The binder covers a patch of strands and loops, rich in arginine, serine and proline, on UPF0235 protein L21SP4_01839 from the PVC group. It is a helical minibinder of 78 residues and meets this surface with its first and third helices. Every structure and effect on binding here is a computed estimate, not a measurement.

Target, possibly one domain of the full protein: MPWLSQTDDGVVLRVRVSPRSSKTGVQGEYGDELKIRLQSPPVDGKANKALLKFLAEKLGTAPGCLELRSGERGRSKRILVRGLGCEDIRRKLT

Starting binder: SAFVERFIAELYADYGSVYGGFPNFDERFERFLRQNSDLFARYERAKDRGASDDEIDNIKDEIQDALERFAKELERNR

This is the structural model for those sequences.
Amino acid sequence: MPWLSQTDDGVVLRVRVSPRSSKTGVQGEYGDELKIRLQSPPVDGKANKALLKFLAEKLGTAPGCLELRSGERGRSKRILVRGLGCEDIRRKLT
Amino acid sequence: SAFVERFIAELYADYGSVYGGFPNFDERFERFLRQNSDLFARYERAKDRGASDDEIDNIKDEIQDALERFAKELERNR
Repeated sequence: MPWLSQTDDGVVLRVRVSPRSSKTGVQGEYGDELKIRLQSPPVDGKANKALLKFLAEKLGTAPGCLELRSGERGRSKRILVRGLGCEDIRRKLT
Repeated sequence: SAFVERFIAELYADYGSVYGGFPNFDERFERFLRQNSDLFARYERAKDRGASDDEIDNIKDEIQDALERFAKELERNR
């Protein structure tokens, strides 16, 4: 599964965000990334906040279990998830 | 059309909120619009013909790719 990687710290998600979309939700797999639509603007950390909120809700986890590891300013982002396995994450996001 | 003008105004406000203080931001944003006029024309035509939200979102996604490159260029040449 190219958008999930098990690490010592948890599972790393590789996502690509599409800001200012009509709705918030998982769009599907795109290359090695999971494509996620967000209604938020693309700048000022707003997309990052919206992304983490969406993922916490979708995964059923506390926001503190999610950490943005890379892509603060870019559309391609890596997010660490603590407390869930790859299969659980895959089932909840697909 | 009013659709494309409103969308450009949103993008200008979005990127201006972060990059508006950079040298020549207004001229650099106008150049971006000219360099990507085909994408904005596609958006306009799709809106005018009432294309689906999914088709519109896909065109916006291509525009956001171009904006990402624009923002990286701004930061590199502050």

Each variant makes swaps in the parent, the best binder so far, and is compared with it.

How does D57A/D61N look for binding? In helix 3, Asp57 hydrogen-bonds to target Ser22, rests against Ser21 and forms a salt bridge with Arg37, while Asp61 bonds to target Ser18, Lys35 and Arg75. Very poor: predicted binding deteriorates sharply, and the variant has no reliable placement. Removing two negative charges from a positive patch may be responsible, though the swaps cannot be judged separately.

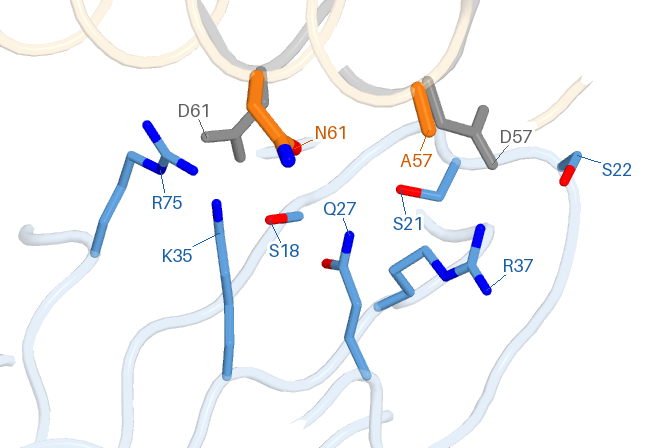
D57A/D61N laid onto the parent's pose near target Ser22, Lys35, Arg37 and Arg75, with old side chains gray, new ones orange and target residues blue. In every panel, a dashed line is a polar contact in that particular model; some don't hold up in repeat predictions, and the text doesn't count them.

If only variants that improve binding are worth making, does E75L qualify? Glu75, late in helix 3, pairs with target Arg73. It doesn't; predicted binding goes down. Leucine only grazes Arg73. Helix 1 contacts also shift, with binder Leu11 reaching target Arg20 and binder Tyr15 leaving target Pro42 and Val43. The lost salt bridge is the simplest explanation.

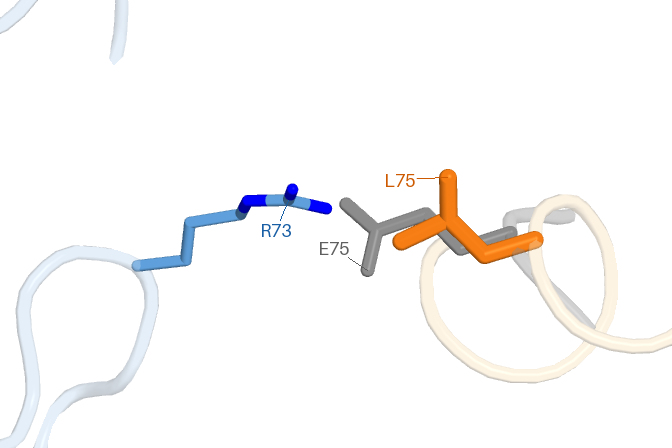
E75L beside target Arg73.

If we introduce Y15L, does binding go down? Tyr15, in helix 1, lies against Pro42 and Val43 in a target loop. Yes, it is predicted to drop, and the docking becomes uncertain. Leucine is hydrophobic but may be too small to replace the broad ring.

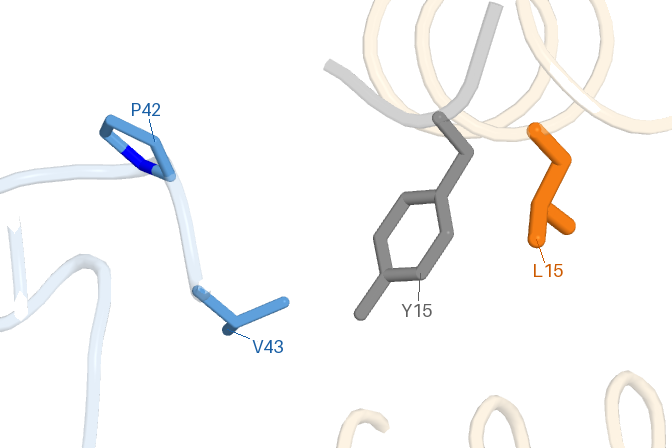
Y15L with target Pro42 and Val43.

What does D57L do for binding? It replaces the aspartate that engages target Ser21, Ser22 and Arg37. Modelled binding deteriorates, with no dependable pose. Leucine's side chain offers neither hydrogen bonds nor charge, which this polar site probably needs.

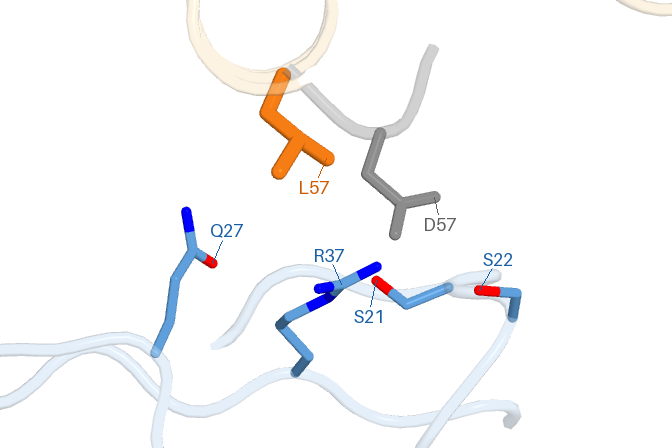
D57L among target Ser21, Ser22, Gln27 and Arg37.

Does K60R qualify as an improvement? Lys60, in helix 3, donates a hydrogen bond to the backbone of target Arg20. It doesn't; predicted binding falls and the placement is doubtful. The charge is preserved, so arginine's bulkier tip may be a poorer fit against the loop.

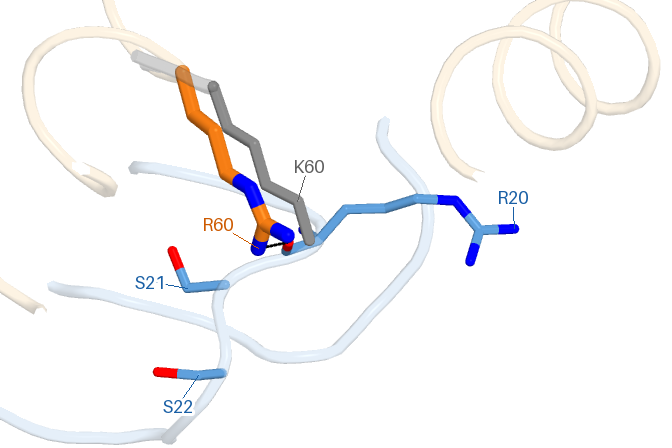
K60R near target Arg20, Ser21 and Ser22.

Does binding go down with D53T/K60L? Asp53, early in helix 3, touches target Ser22, and Lys60 makes the backbone bond just described. Yes, it is expected to drop, and no clear pose emerges. Leucine cannot supply lysine's bond, although the threonine may share the blame.

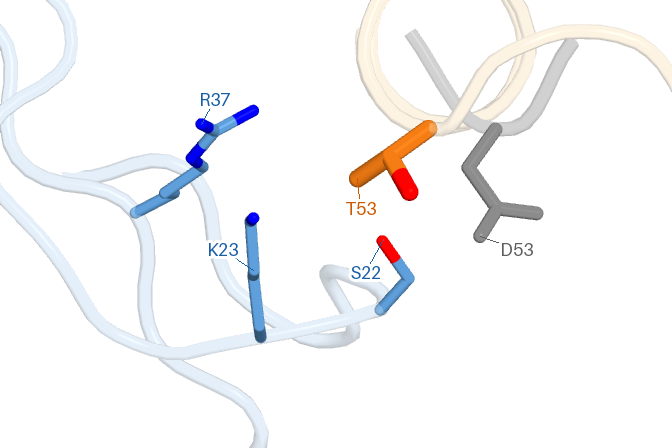
D53T near target Ser22, Lys23 and Arg37.

How does Y15N look, replacing the ring that covers target Pro42 and Val43? Very poor: computed binding deteriorates greatly, without a trustworthy pose. Small, polar asparagine fares worse than leucine did, suggesting that both size and hydrophobic surface count here.

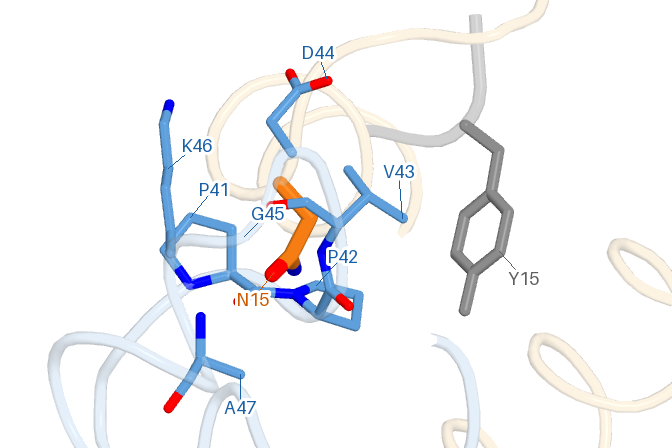
Y15N laid onto the parent's pose beside the target loop from Pro41 to Ala47.

Would K60Y/D61T earn a place on a tight budget? Lys60 holds the backbone of target Arg20, and Asp61 engages target Ser18, Lys35 and Arg75. It wouldn't; predicted binding falls steeply and the docking is unresolved. Two neighbouring polar contacts change at once, and either could matter.

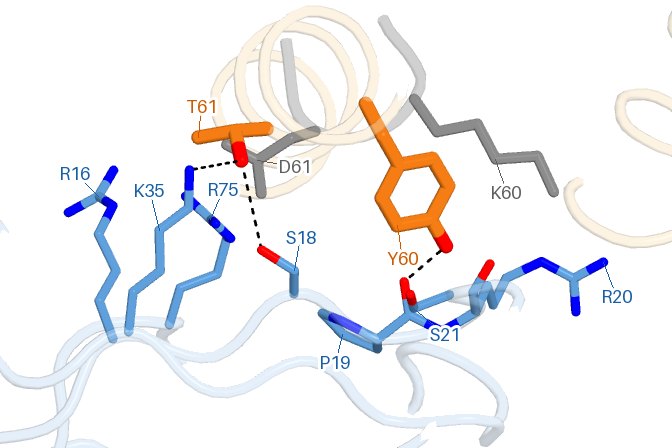
K60Y/D61T near target Ser18, Arg20, Lys35 and Arg75.

If we introduce V4A, does binding go down? Val4, near the start of helix 1, has no lasting contact with the target. No, predicted binding goes up, and this variant becomes the parent. Alanine makes no lasting contact either, so the interface offers no explanation. Its greater preference for helices might help.

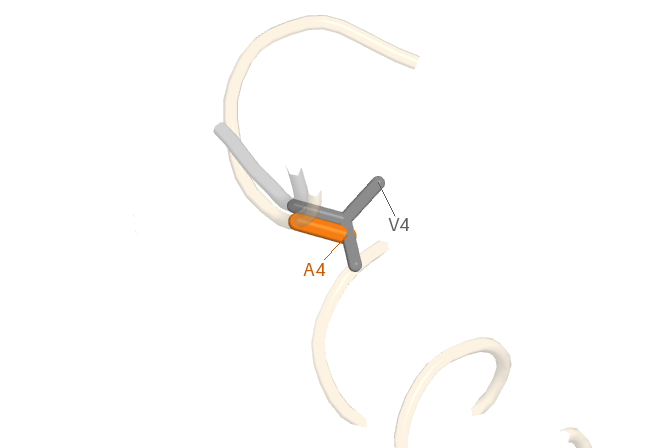
V4A, with no target residue close enough to be drawn.

How does E73D look for binding? Glu73 sits in helix 3 without consistently touching the target. Unremarkable, with modelled binding about the same, so the parent stays. Aspartate keeps the charge and likewise stays clear of the interface.

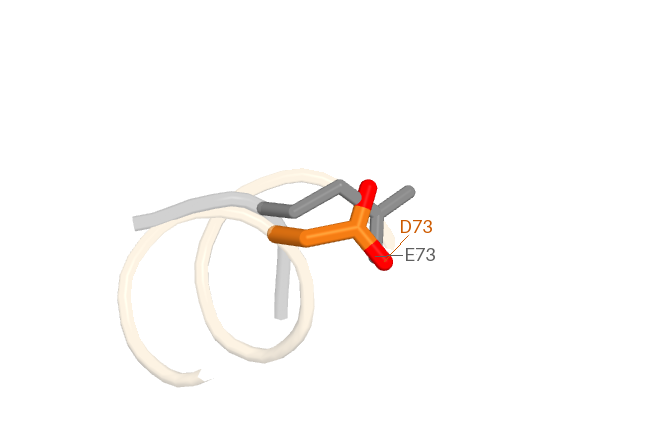
E73D, with no target residue near enough to show.

Does Q64M make the cut? Gln64, in the middle of helix 3, rests against target Pro19 and Arg75. It does; predicted binding goes up, and the swap is carried forward with V4A. Methionine keeps both contacts and adds target Arg20 and Pro42. Its flexible, nonpolar chain probably suits a site lined by proline rings and the hydrocarbon stems of arginines.

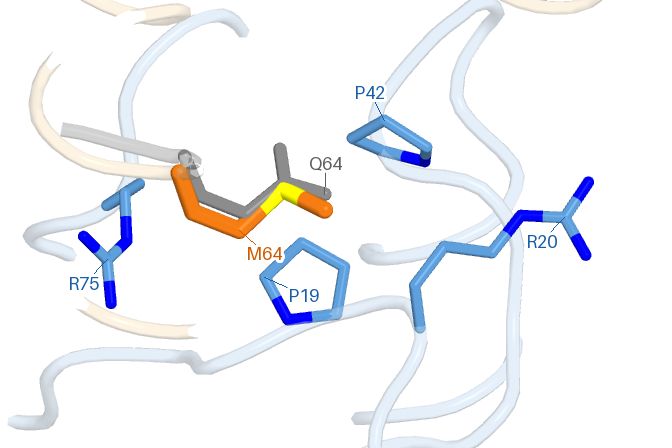
Q64M among target Pro19, Arg20, Pro42 and Arg75.

Does F7Q/V18I lower binding? Both positions are in helix 1, where Phe7 just brushes target Arg20 and Val18 lies against target Val43 and Asp44. Yes, the predicted drop is large. Gln7 has no stable target contact, Ile18 keeps only Val43, and binder Met64 loses target Arg20. The packing seems to loosen, but either swap could be the cause.

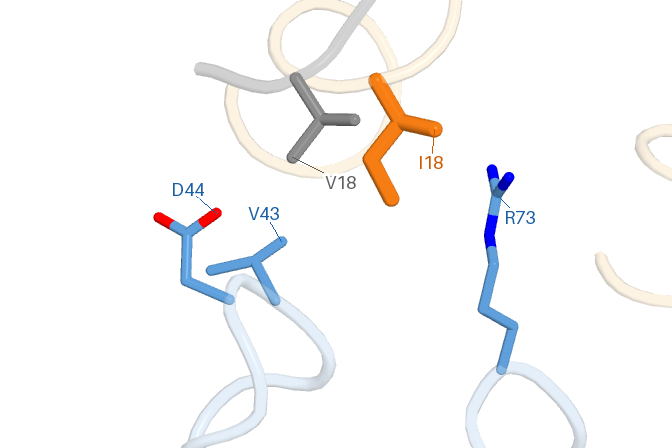
V18I near target Val43, Asp44 and Arg73.

How does R6D/E10L look? In helix 1, Arg6 makes no sustained target contact, while Glu10 lies against target Arg20 and forms a salt bridge with it. Promising: predicted binding improves, and both swaps join the parent. Leu10 still leans on Arg20 without the salt bridge, and Asp6 stays off the interface. Leucine may suit the arginine's stem, or aspartate may help by removing positive charge near a positive surface. Neither is tested alone.

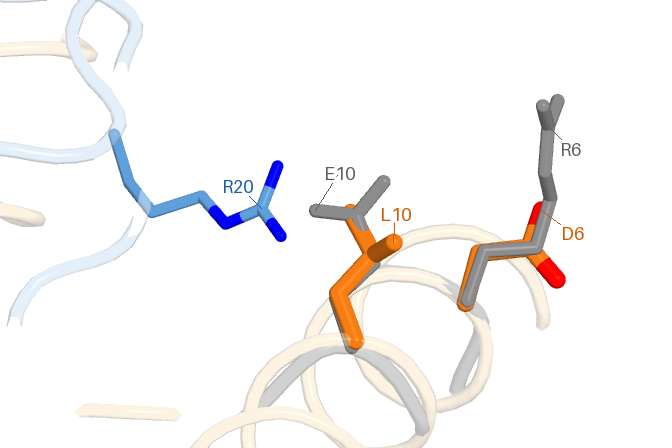
R6D/E10L with target Arg20.

Is Y15E/D61G worth making? Tyr15 covers target Pro42 and Val43, and Asp61 bonds to target Ser18, Lys35 and Arg75. It isn't; expected binding falls a long way, and the variant cannot be placed reliably. This fits the earlier losses at Tyr15, though glycine also removes a side chain and may weaken helix 3.

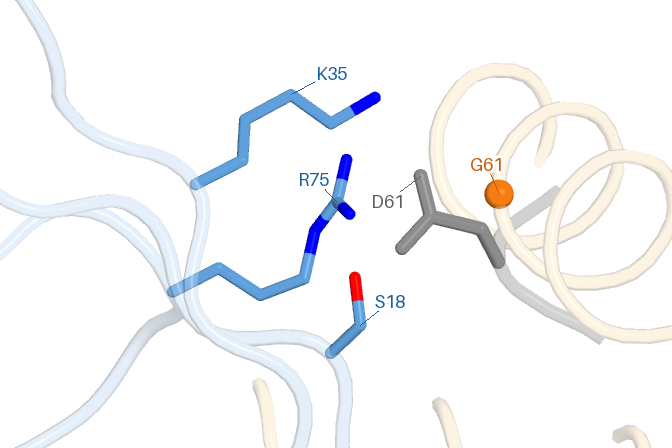
D61G near target Ser18, Lys35 and Arg75.

If we introduce D61F alone, does binding go down? Asp61 supplies salt bridges to target Lys35 and Arg75 and a hydrogen bond to Ser18. No, predicted binding holds about steady, and the parent is retained. The ring settles against target Arg16, Ser18, Tyr30, Lys35 and Arg75 and the backbone bond to Arg75 survives, while binder Val18 loses target Asp44. Broad packing apparently compensates for the salt bridges, so lost charge at position 61 need not explain the earlier declines.

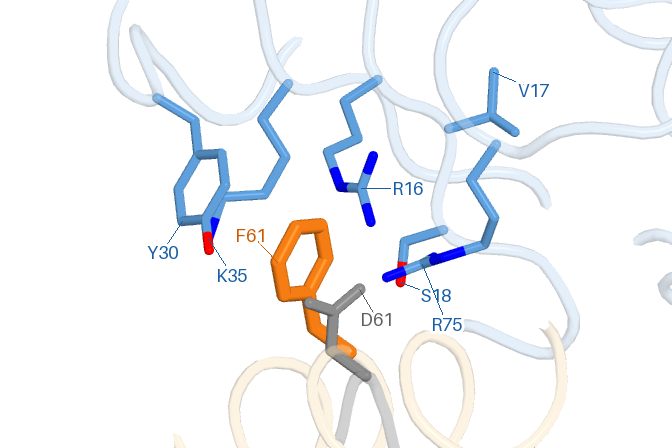
D61F among target Arg16, Ser18, Tyr30, Lys35 and Arg75.

How does F7V look, given that Phe7 only skims target Arg20? Very poor: modelled binding deteriorates sharply. Valine makes no regular target contact, but so small a change at the interface hardly explains the loss. The ring may support the binder's own fold, which would also fit F7Q/V18I.

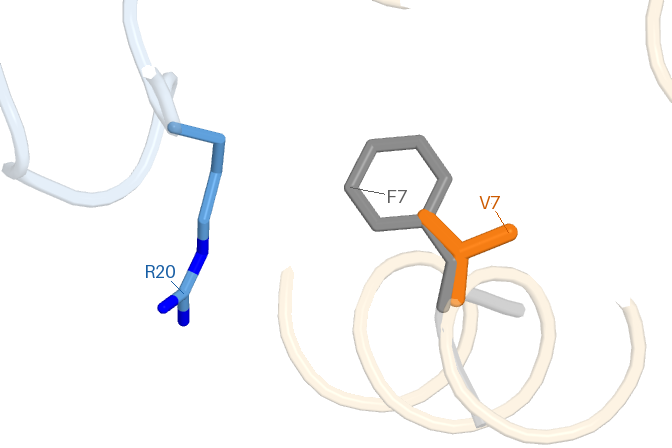
F7V near target Arg20.

Does K60Y/D61E count as a gain? The parent uses Lys60 for the backbone of target Arg20, and Asp61 for target Ser18, Lys35 and Arg75. It doesn't; predicted binding goes far down. Tyr60 bonds to the target backbone from Pro19 to Ser21, and Glu61 adds a salt bridge to target Arg16. However, binder Asp53, Asp54 and Asp57 lose contacts with target Ser22, Arg37 and Ser21, respectively. The larger pair may push the start of helix 3 away, so new bonds come at a cost to their neighbours.

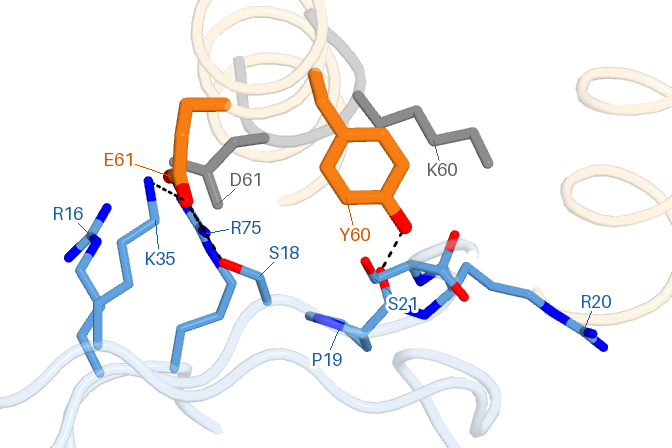
K60Y/D61E near target Arg16, Pro19, Arg20, Ser21, Lys35 and Arg75.

Does binding go down with D61G/D65N? Asp61 engages target Ser18, Lys35 and Arg75, and Asp65, a turn further on, forms salt bridges with target Arg16 and Arg75. Yes, computed binding drops heavily. Gly61 keeps only the backbone bond to Arg75, and Asn65 holds both arginines through hydrogen bonds instead. Binder Phe7 gains packing against target Arg20, while binder Val18 leaves target Asp44. Unlike D61F, this pair gives up charge with no added bulk to compensate, which may explain the difference.

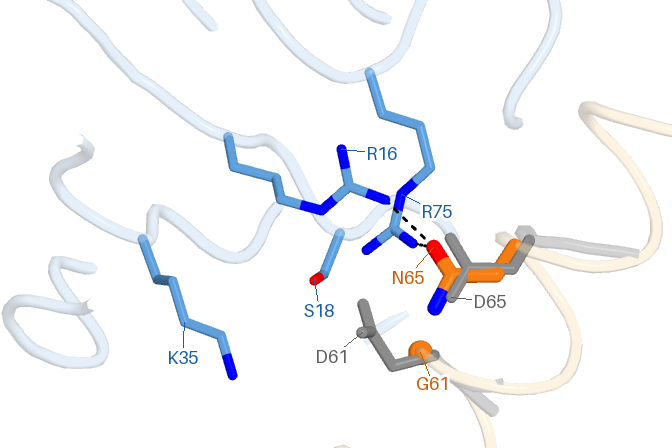
D61G/D65N with target Arg16, Ser18, Lys35 and Arg75.

How does D14E look for binding? Asp14, in helix 1, pairs with target Arg20 and touches Pro42. Very poor: predicted binding deteriorates markedly. Glutamate keeps the salt bridge but touches Pro41 instead of Pro42. Binder Val18 loses target Asp44, and binder Asn58 loses its bond to target Gln27. One extra carbon may be enough to shift how the binder sits.

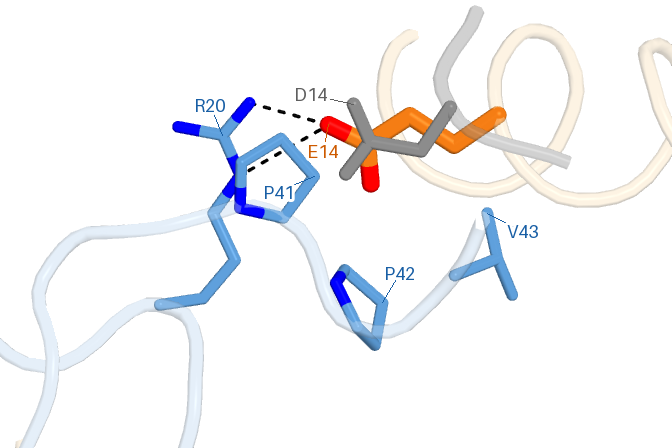
D14E near target Arg20, Pro41, Pro42 and Val43.

The best design overall carries V4A/R6D/E10L/Q64M. It has a confidently modelled interface and is predicted to bind far better than the starting binder.

Final binder: SAFAEDFIALLYADYGSVYGGFPNFDERFERFLRQNSDLFARYERAKDRGASDDEIDNIKDEIMDALERFAKELERNR

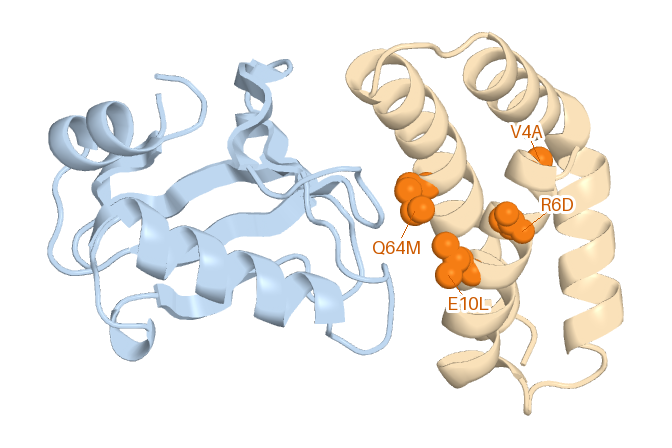
The whole final complex, with the target pale blue, the binder pale orange and the side chains that differ from the start as orange spheres.

For this target, the predictions favor a binder that surrounds a nonpolar centre with well-placed charges. On helix 3, they favor Asp57 facing target Ser22 and Arg37, Lys60 reaching the backbone of target Arg20, and Glu75 pairing with target Arg73. Binder Asp65 also meets target Arg16 and Arg75, although its contribution is not isolated. Position 61 accepts either aspartate or a phenylalanine ring, and position 64 does better with methionine than glutamine.

On helix 1, the predictions favor short, acidic Asp14 against target Arg20 and the large ring of Tyr15 over target Pro42 and Val43. They also favor keeping Phe7, along with Ala4 and the Asp6/Leu10 pair. They argue against shrinking the rings at 7 and 15, removing the charge at 57 or 75, and assuming that a similar but longer side chain will fit at 14 or 60.